Design review of a minibinder against a Flavobacterium LTXXQ motif family protein

Target sequence: MKNFKLAFIITFLFALNSNKAVAQDNNKKEEMIEQMKIAKERLSLSEQQEFTFREITKRHATKLKEIKNSDDSKRDKFKKLKEIKETKDTEMKSFLSVEQYNIYLQMQEERKAQIKDKKRD

Starting binder, 63 residues: SNDDDEVLAAQFSDFIKELDRLERKLARLRAQYAKEGSEETRQQIEGTELHIELVKEFAAIPI

Backbone model:
């Protein structure tokens, strides 16, 4: 039975080669959903805090898209990115408890380490 | 510092690349739906719209 299961897996993988892009996007979505769930659980957000958190992230994402679409120089775009990040962090601090905000900052440091690790790879 | 600047630039570059890719995918799917109207294409449009919203939210969350 092992050889038949392996043959089915190999045949199935050949059939999926034409849908490689679809499978990759589905995996990315599932991964992002799980990571967002874990992040929100780590922060222990209340329902009201979760609403505020989502509104802040939507405004931040809108500002990032505006920078992406602007005619600004690369240098000016980067200056705006730093300002937008500072504004986001200040808004987060304004409604999170001290302990929640410390966790938020720790999550940022973990993400930075992941990005630096991937670049060295 | 300089390391923080490099990380921020990398995060933004990833956001730009992924959002551009997904928006182009969405445009192709909408054109296909206009021609065919298939349920499969409609579901792919909805999935791609969700994916775009996840990318936007992910860009704002330190994960």
């Amino acid at each position: 039975m092992k050889n038949f299961k392996l043959a089915f897996i190999i045949t199935f993988l050949f059939a999926l080669n034409s849908n490689k892009a679809v499978a990759q996007d589905n995996n990315k979505k599932e991964e992002m959903i799980e990571q967002m769930k874990i992040a929100k659980e780590r922060l222990s957000l209340s329902e009201q805090q979760e609403f505020t958190f989502r509104e802040i992230t939507k405004r931040h994402a809108t500002k990032l898209k505006e920078i992406k679409n602007s005619d600004d120089s690369k240098r000016d775009k980067f200056k705006k990115l730093k300002e937008i990040k500072e504004t986001k962090d200040t808004e987060m601090k304004s409604f999170l408890s001290v302990e929640q905000y410390n966790i938020y900052l720790q999550m940022q440091e973990e993400r930075k380490a992941q990005i630096k690790d991937k670049k060295r790879d | 510092s300089n390391d923080d600047d490099e990380v921020l630039a990398a995060q933004f570059s990833d956001f730009i690349k992924e959002l551009d890719r997904l928006e182009r995918k969405l445009a192709r799917l909408r054109a296909q739906y206009a021609k065919e109207g298939s349920e499969e294409t409609r579901q792919q449009i909805e999935g791609t719209e969700l994916h775009i919203e996840l990318v936007k939210e992910f860009a704002a969350i330190p994960i």

The site on this LTXXQ motif family protein is helical and rich in lysine. The binder's first helix lies against target L64, I67, F78, L81 and I115, and its acidic residues pair with the surrounding lysines. Its second helix covers target M32, I33, M36 and F53. All structures and binding effects described here are computed, and none has been measured.

Each mutant is built on and compared with the reference, the best design so far, which at first is the starting binder. Substitutions always refer to the binder.

The first mutant is I16W/K25R/V55F. In the first helix, I16 rests against target K68 and K25 forms a salt bridge with target D25; in the second, V55 touches target M32. The combination is predicted to weaken binding. W16 reaches target L64 and L81 and hydrogen-bonds to the L64 backbone, and R25 keeps the bridge, but F55 scarcely meets M32. Binder F12 also loses target K68, so the tryptophan may be crowding its neighbour, though no single substitution can be blamed.

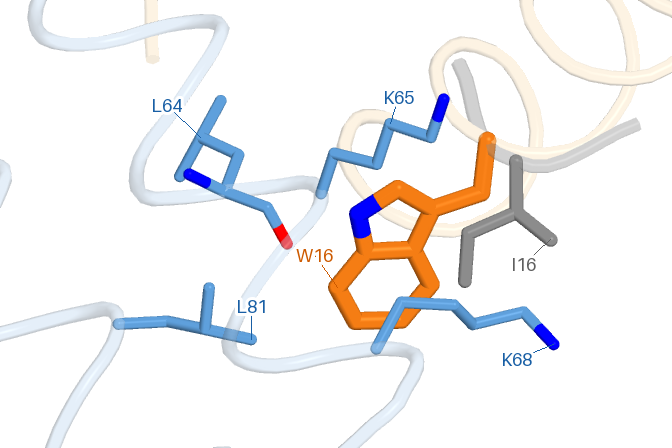
I16W near target L64, K65, K68 and L81, with the old side chain in gray, the new one in orange and target residues in blue. Throughout, dashed lines are the polar contacts of just the one model drawn; the description keeps to bonds found in a majority of the models.

E6D/F15Y/E57V changes E6, which pairs with target K119, F15, which touches target L64, and E57, which contacts target M36 and pairs with K40. Predicted binding is reduced. The shorter D6 hardly reaches K119, Y15 stays on L64, and V57 keeps only M36. Binder P62 also leaves target Y104, M107 and Q108. Giving up salt bridges with little in return is a plausible cause.

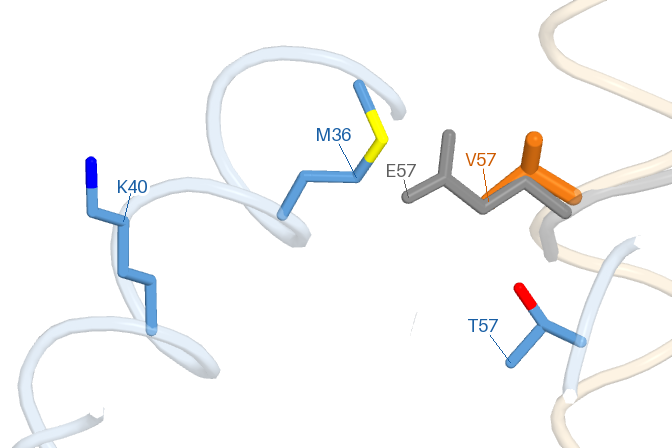
E57V with target M36, K40 and T57.

In F12L/E23L/L54Y, F12 starts among target L64, I67, K68 and L81, E23 pairs with target K65, and L54 sits among target K29, M32, I33 and M36. This is expected to hurt badly, and the mutant has no reliable placement on the target. Shrinking one well-surrounded hydrophobic residue, enlarging another and removing a salt bridge could each contribute.

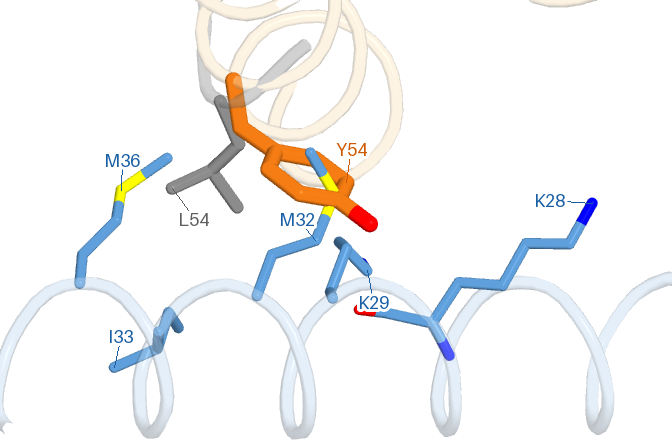
L54Y laid onto the reference pose, with target K28, K29, M32, I33 and M36.

L8F/D20E/E57F alters L8, which lies against target F78, L81 and K82, along with D20, the partner of target K68, and E57, next to target M36 and K40. Predicted binding is essentially unchanged, so the reference stays. F8 adds target K85, E20 keeps its bridge, and F57 trades the K40 bridge for target A39 and F53. Binder F12 loses target I67, and the gains and losses may simply offset each other.

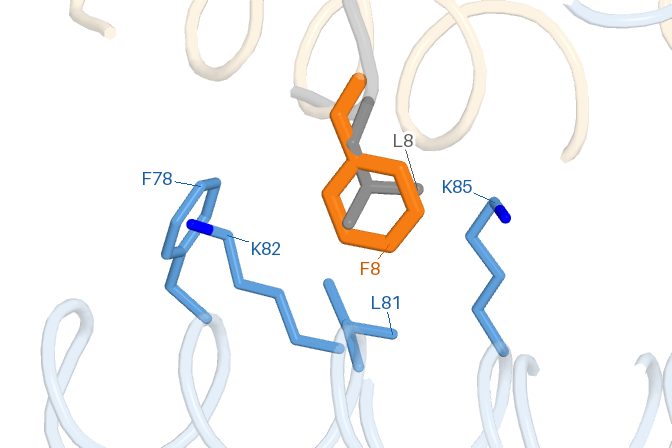
L8F with target F78, L81, K82 and K85.

A9R replaces a first-helix alanine that only grazes target F78. It is expected neither to help nor to hurt, and is not kept. The arginine lies against F78, while contacts at the binder's far end reshuffle. The position seems to have room for a long side chain without rewarding this one.

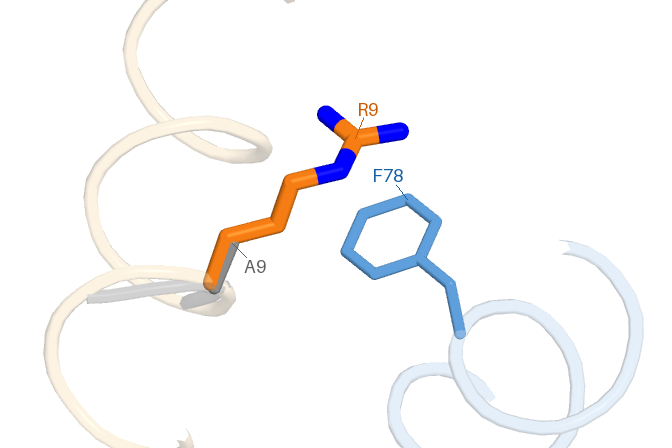
A9R with target F78.

I16R changes only the isoleucine resting on target K68. Predicted binding is greatly reduced, with no dependable bound structure. A likely reason is that arginine puts a positive charge beside target K65 and K68, where isoleucine could lie against the hydrocarbon part of a lysine without repulsion.

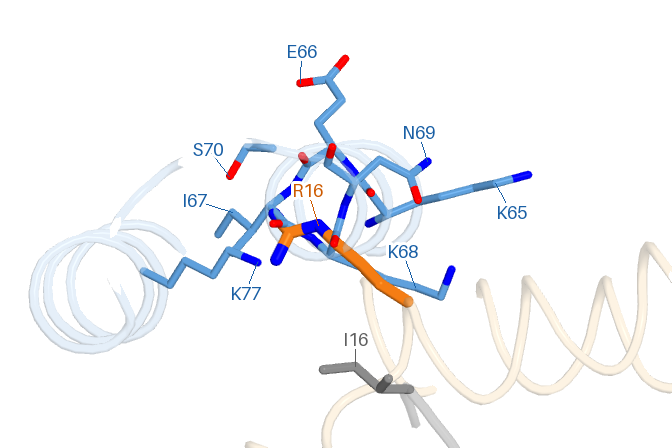
I16R laid onto the reference pose, with target residues including K65, I67, K68 and K77.

F12Y/G47F combines a substitution at F12, in the target's L64, I67, K68 and L81 cluster, with one at second-helix G47, which just brushes target K29. The pair is predicted to weaken binding greatly. Y12 hydrogen-bonds to the target backbone at L64 and K68 but loses I67, and F47 makes almost no contact. The binder shifts, losing its D3 bridge to target K116 and its P62 contacts with target Y104 and M107. A large ring in place of glycine may force that movement, but this mutant cannot separate the substitutions.

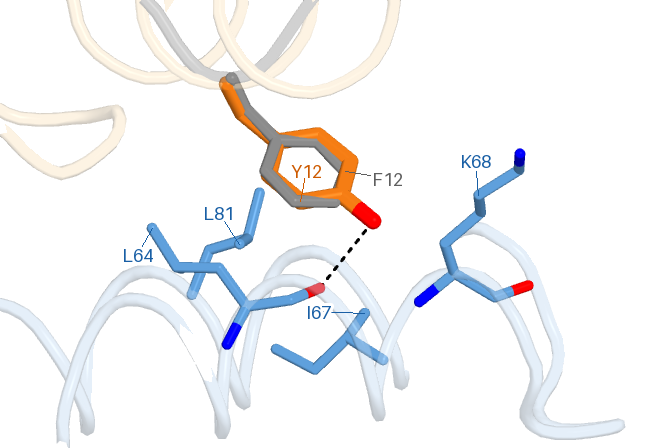
F12Y with target L64, I67, K68 and L81.

Next comes V7L/Q44N. V7 fits among target K112, I115 and K116, while Q44 is at the very edge of target V22. Predicted binding is reduced. L7 loses K116 despite being larger, and N44 has no lasting contact. Valine's compact shape may suit this spot better, although the loss could come from either substitution.

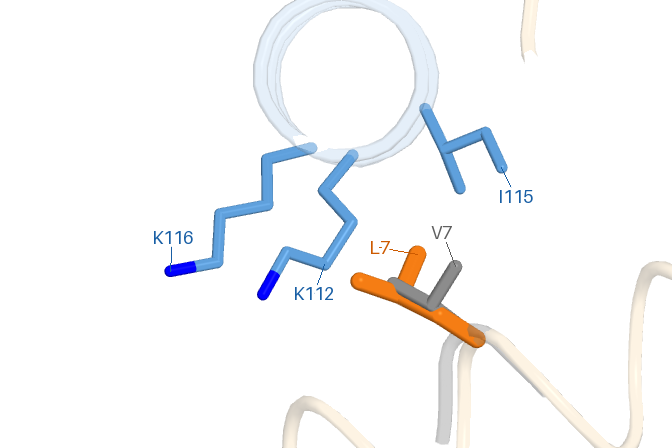
V7L with target K112, I115 and K116.

D3K/Q11T/K25M involves D3, paired with target K116, Q11, lying on target I115, and K25, paired with target D25. These substitutions are expected to hurt severely, and no trustworthy complex emerges. The probable cause is partly electrostatic, since both salt bridges become impossible and K3 would face another lysine. The shorter threonine may also fall short of I115.

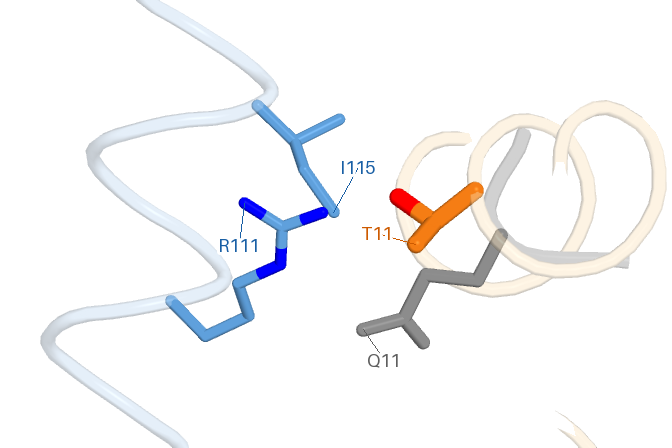
Q11T laid onto the reference pose, with target R111 and I115.

D20E/E57F revisits D20, paired with target K68, and E57, beside target M36 and K40, this time leaving L8 alone. It is predicted to strengthen binding and becomes the reference. E20 holds the bridge and F57 lies against target M36 and F53. Binder I61 takes over target Y104 and M107 from P62, and binder L50 meets target K29. An aromatic ring plausibly fills this hydrophobic patch better than glutamate or valine, though D20E may share the credit. Comparison with L8F/D20E/E57F suggests that L8F cancels the benefit.

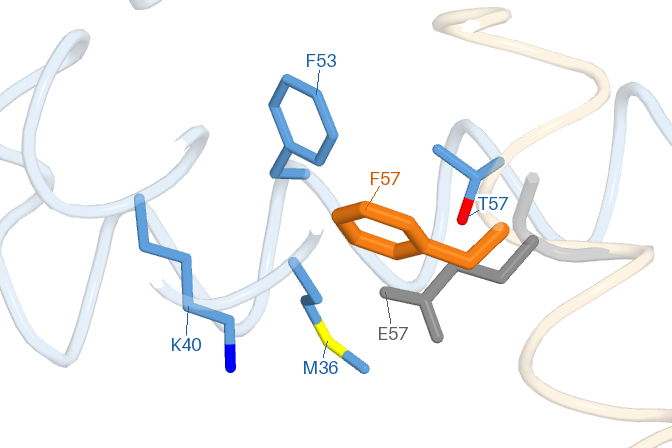
E57F with target M36, K40, F53 and T57.

In A10L/D14R/A60G, A10 is marginally in contact with target I115 and D14 has no steady partner. A60, late in the second helix, touches target T57 and K88 and makes a backbone hydrogen bond to K88. Predicted binding is improved, and all three substitutions are carried forward. L10 still only skims I115, R14 finds no partner, and G60 keeps just the hydrogen bond. Binder A59 now reaches target A61, but the contacts do little to explain the gain.

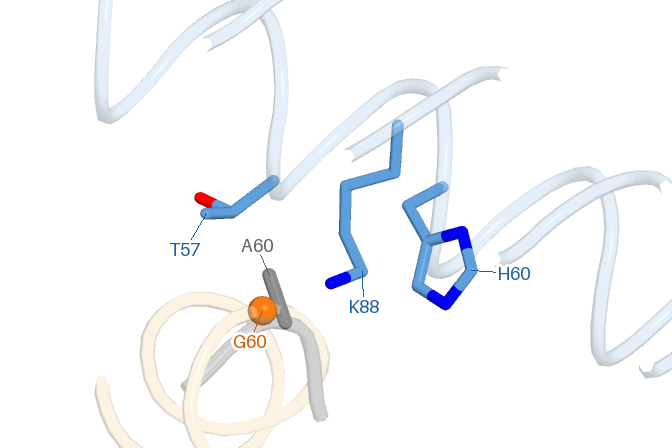
A60G with target T57, H60 and K88.

K35E reverses a charge on the first helix at a position with no persistent target contact. Predicted binding stays level, and the substitution is dropped. E35 makes no contact either, which suggests that extra negative charge far from the target's lysines achieves little.

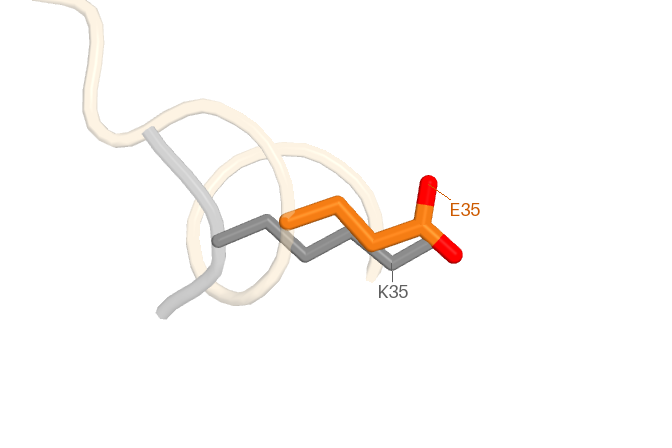
K35E, with no target residue close enough to be drawn.

P62A replaces the proline ending the second helix, which in the reference only brushes target R111. The substitution is expected to help, and this mutant is the new reference. A62 itself makes only faint contact with target K85 and R111. Elsewhere, binder L8 moves from target K82 to K85, A9 meets target F78, L50 gains target I33, and A59 loses target A61. The benefit is probably indirect: removing proline's rigid ring may let the helix end, and with it the whole binder, settle differently.

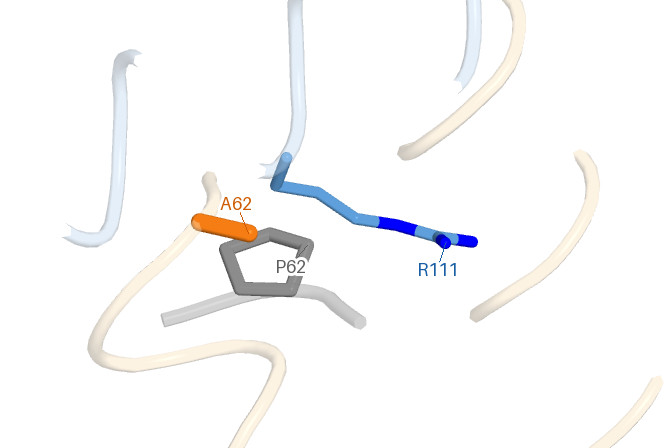
P62A with target R111.

V7A/F12Y/I63M changes V7, among target K112, I115 and K116, F12, in the cluster around target L64 and L81, and the terminal I63, which now touches L64. Predicted binding is about the same, and the reference stands. A7 loses I115, which binder L10 and R14 pick up. Y12 again gains backbone hydrogen bonds and loses I67, while M63 keeps L64 and adds a hydrogen bond to the target H60 backbone. Tyrosine can therefore be tolerated at position 12, which points toward G47F in the earlier large loss, although the backgrounds differ.

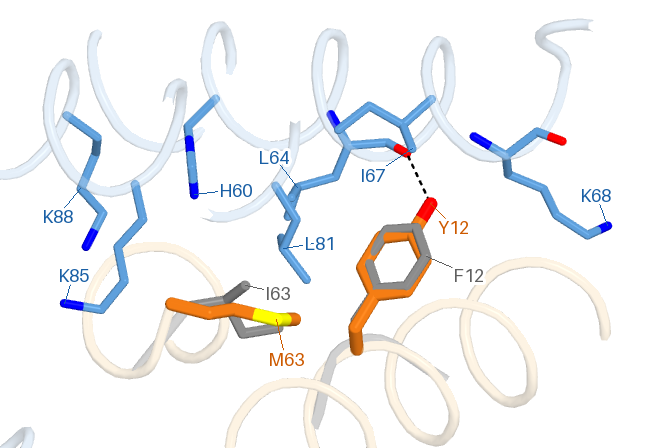
F12Y and I63M with target H60, L64, I67, K68, L81, K85 and K88.

G60A restores alanine where the reference glycine makes backbone hydrogen bonds to target K88 and Y104. No clear change in binding is predicted, so glycine stays. A60 keeps those bonds and touches target T57, while binder I61 loses its K88 hydrogen bond and Y104 contact. Either small residue appears to serve, which casts doubt on A60G as the source of the earlier gain.

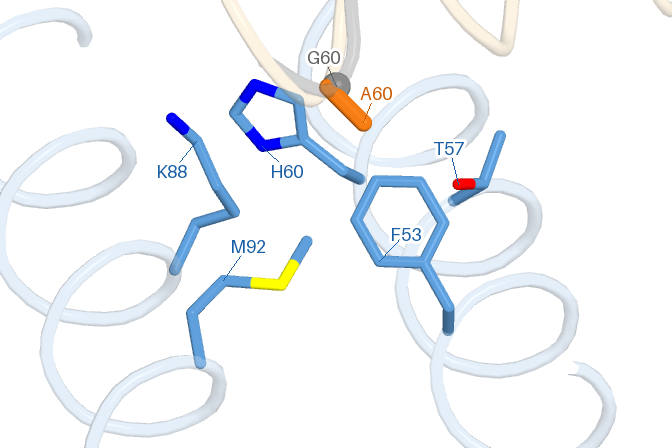
G60A with target F53, T57, H60, K88 and M92.

D5E/F15Y/E53Q alters D5, which touches target F78 and pairs with K82, F15, which lies on target A61 and L64, and E53, now paired with target R54. It is predicted to weaken binding. E5 preserves its contacts, but Y15 loses A61, neutral Q53 loses the bridge, and binder L19 leaves target K65. Both mutants containing F15Y fare worse, yet both also give up a salt bridge, so the tyrosine's role is uncertain.

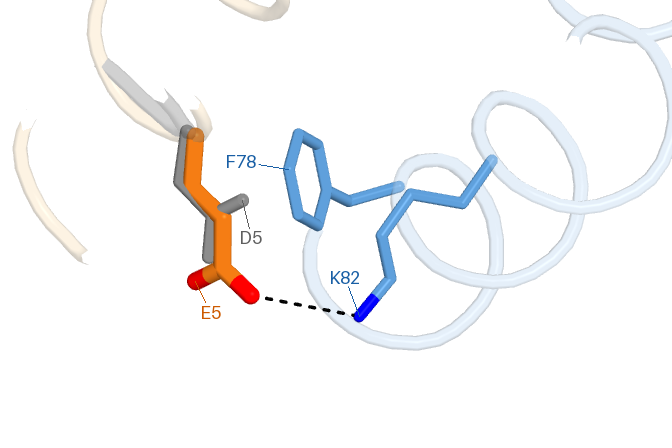
D5E with target F78 and K82.

The best design overall is A10L/D14R/D20E/E57F/A60G/P62A. Its modelled interface is confident, and it is predicted to bind far better than the starting binder.

Final sequence: SNDDDEVLALQFSRFIKELERLERKLARLRAQYAKEGSEETRQQIEGTELHIELVKFFAGIAI

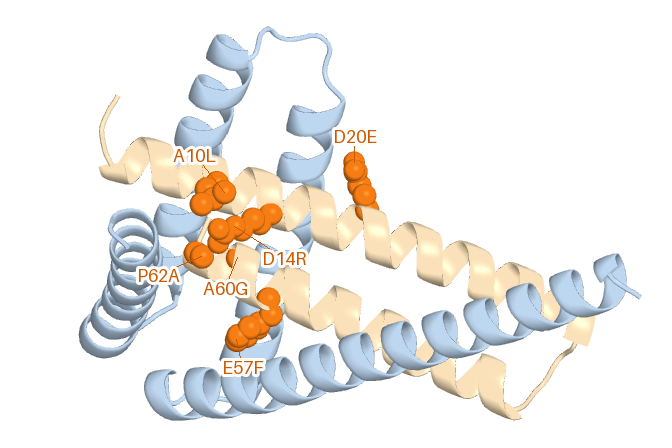
The final complex, with the target in pale blue, the binder in pale orange and the side chains that differ from the start as orange spheres.

For this target, the predictions favor a hydrophobic face on each binder helix, bordered by matched charges. On the first helix, that means V7 near target I115, leucine rather than phenylalanine at 8, an aromatic ring at 12 against target L64 and L81, F15 beside it, and a nonpolar residue of moderate size at 16. On the second, L54, V55, F57 and F58 cover the target patch formed by M32, I33, M36 and F53. A small residue at 60 and alanine in place of proline at 62 accompany the fit of I61 against target Y104 and M107.

The predictions also favor keeping acidic residues at binder 3 to 6, 18, 20, 23 and 53, facing the target's lysines and R54, and a basic residue at 25 for target D25. Arginine at 16 is the clearest thing to avoid. Removing salt bridges and adding large rings at 47, 54 or 55 also look unfavorable, though that evidence comes only from combined substitutions.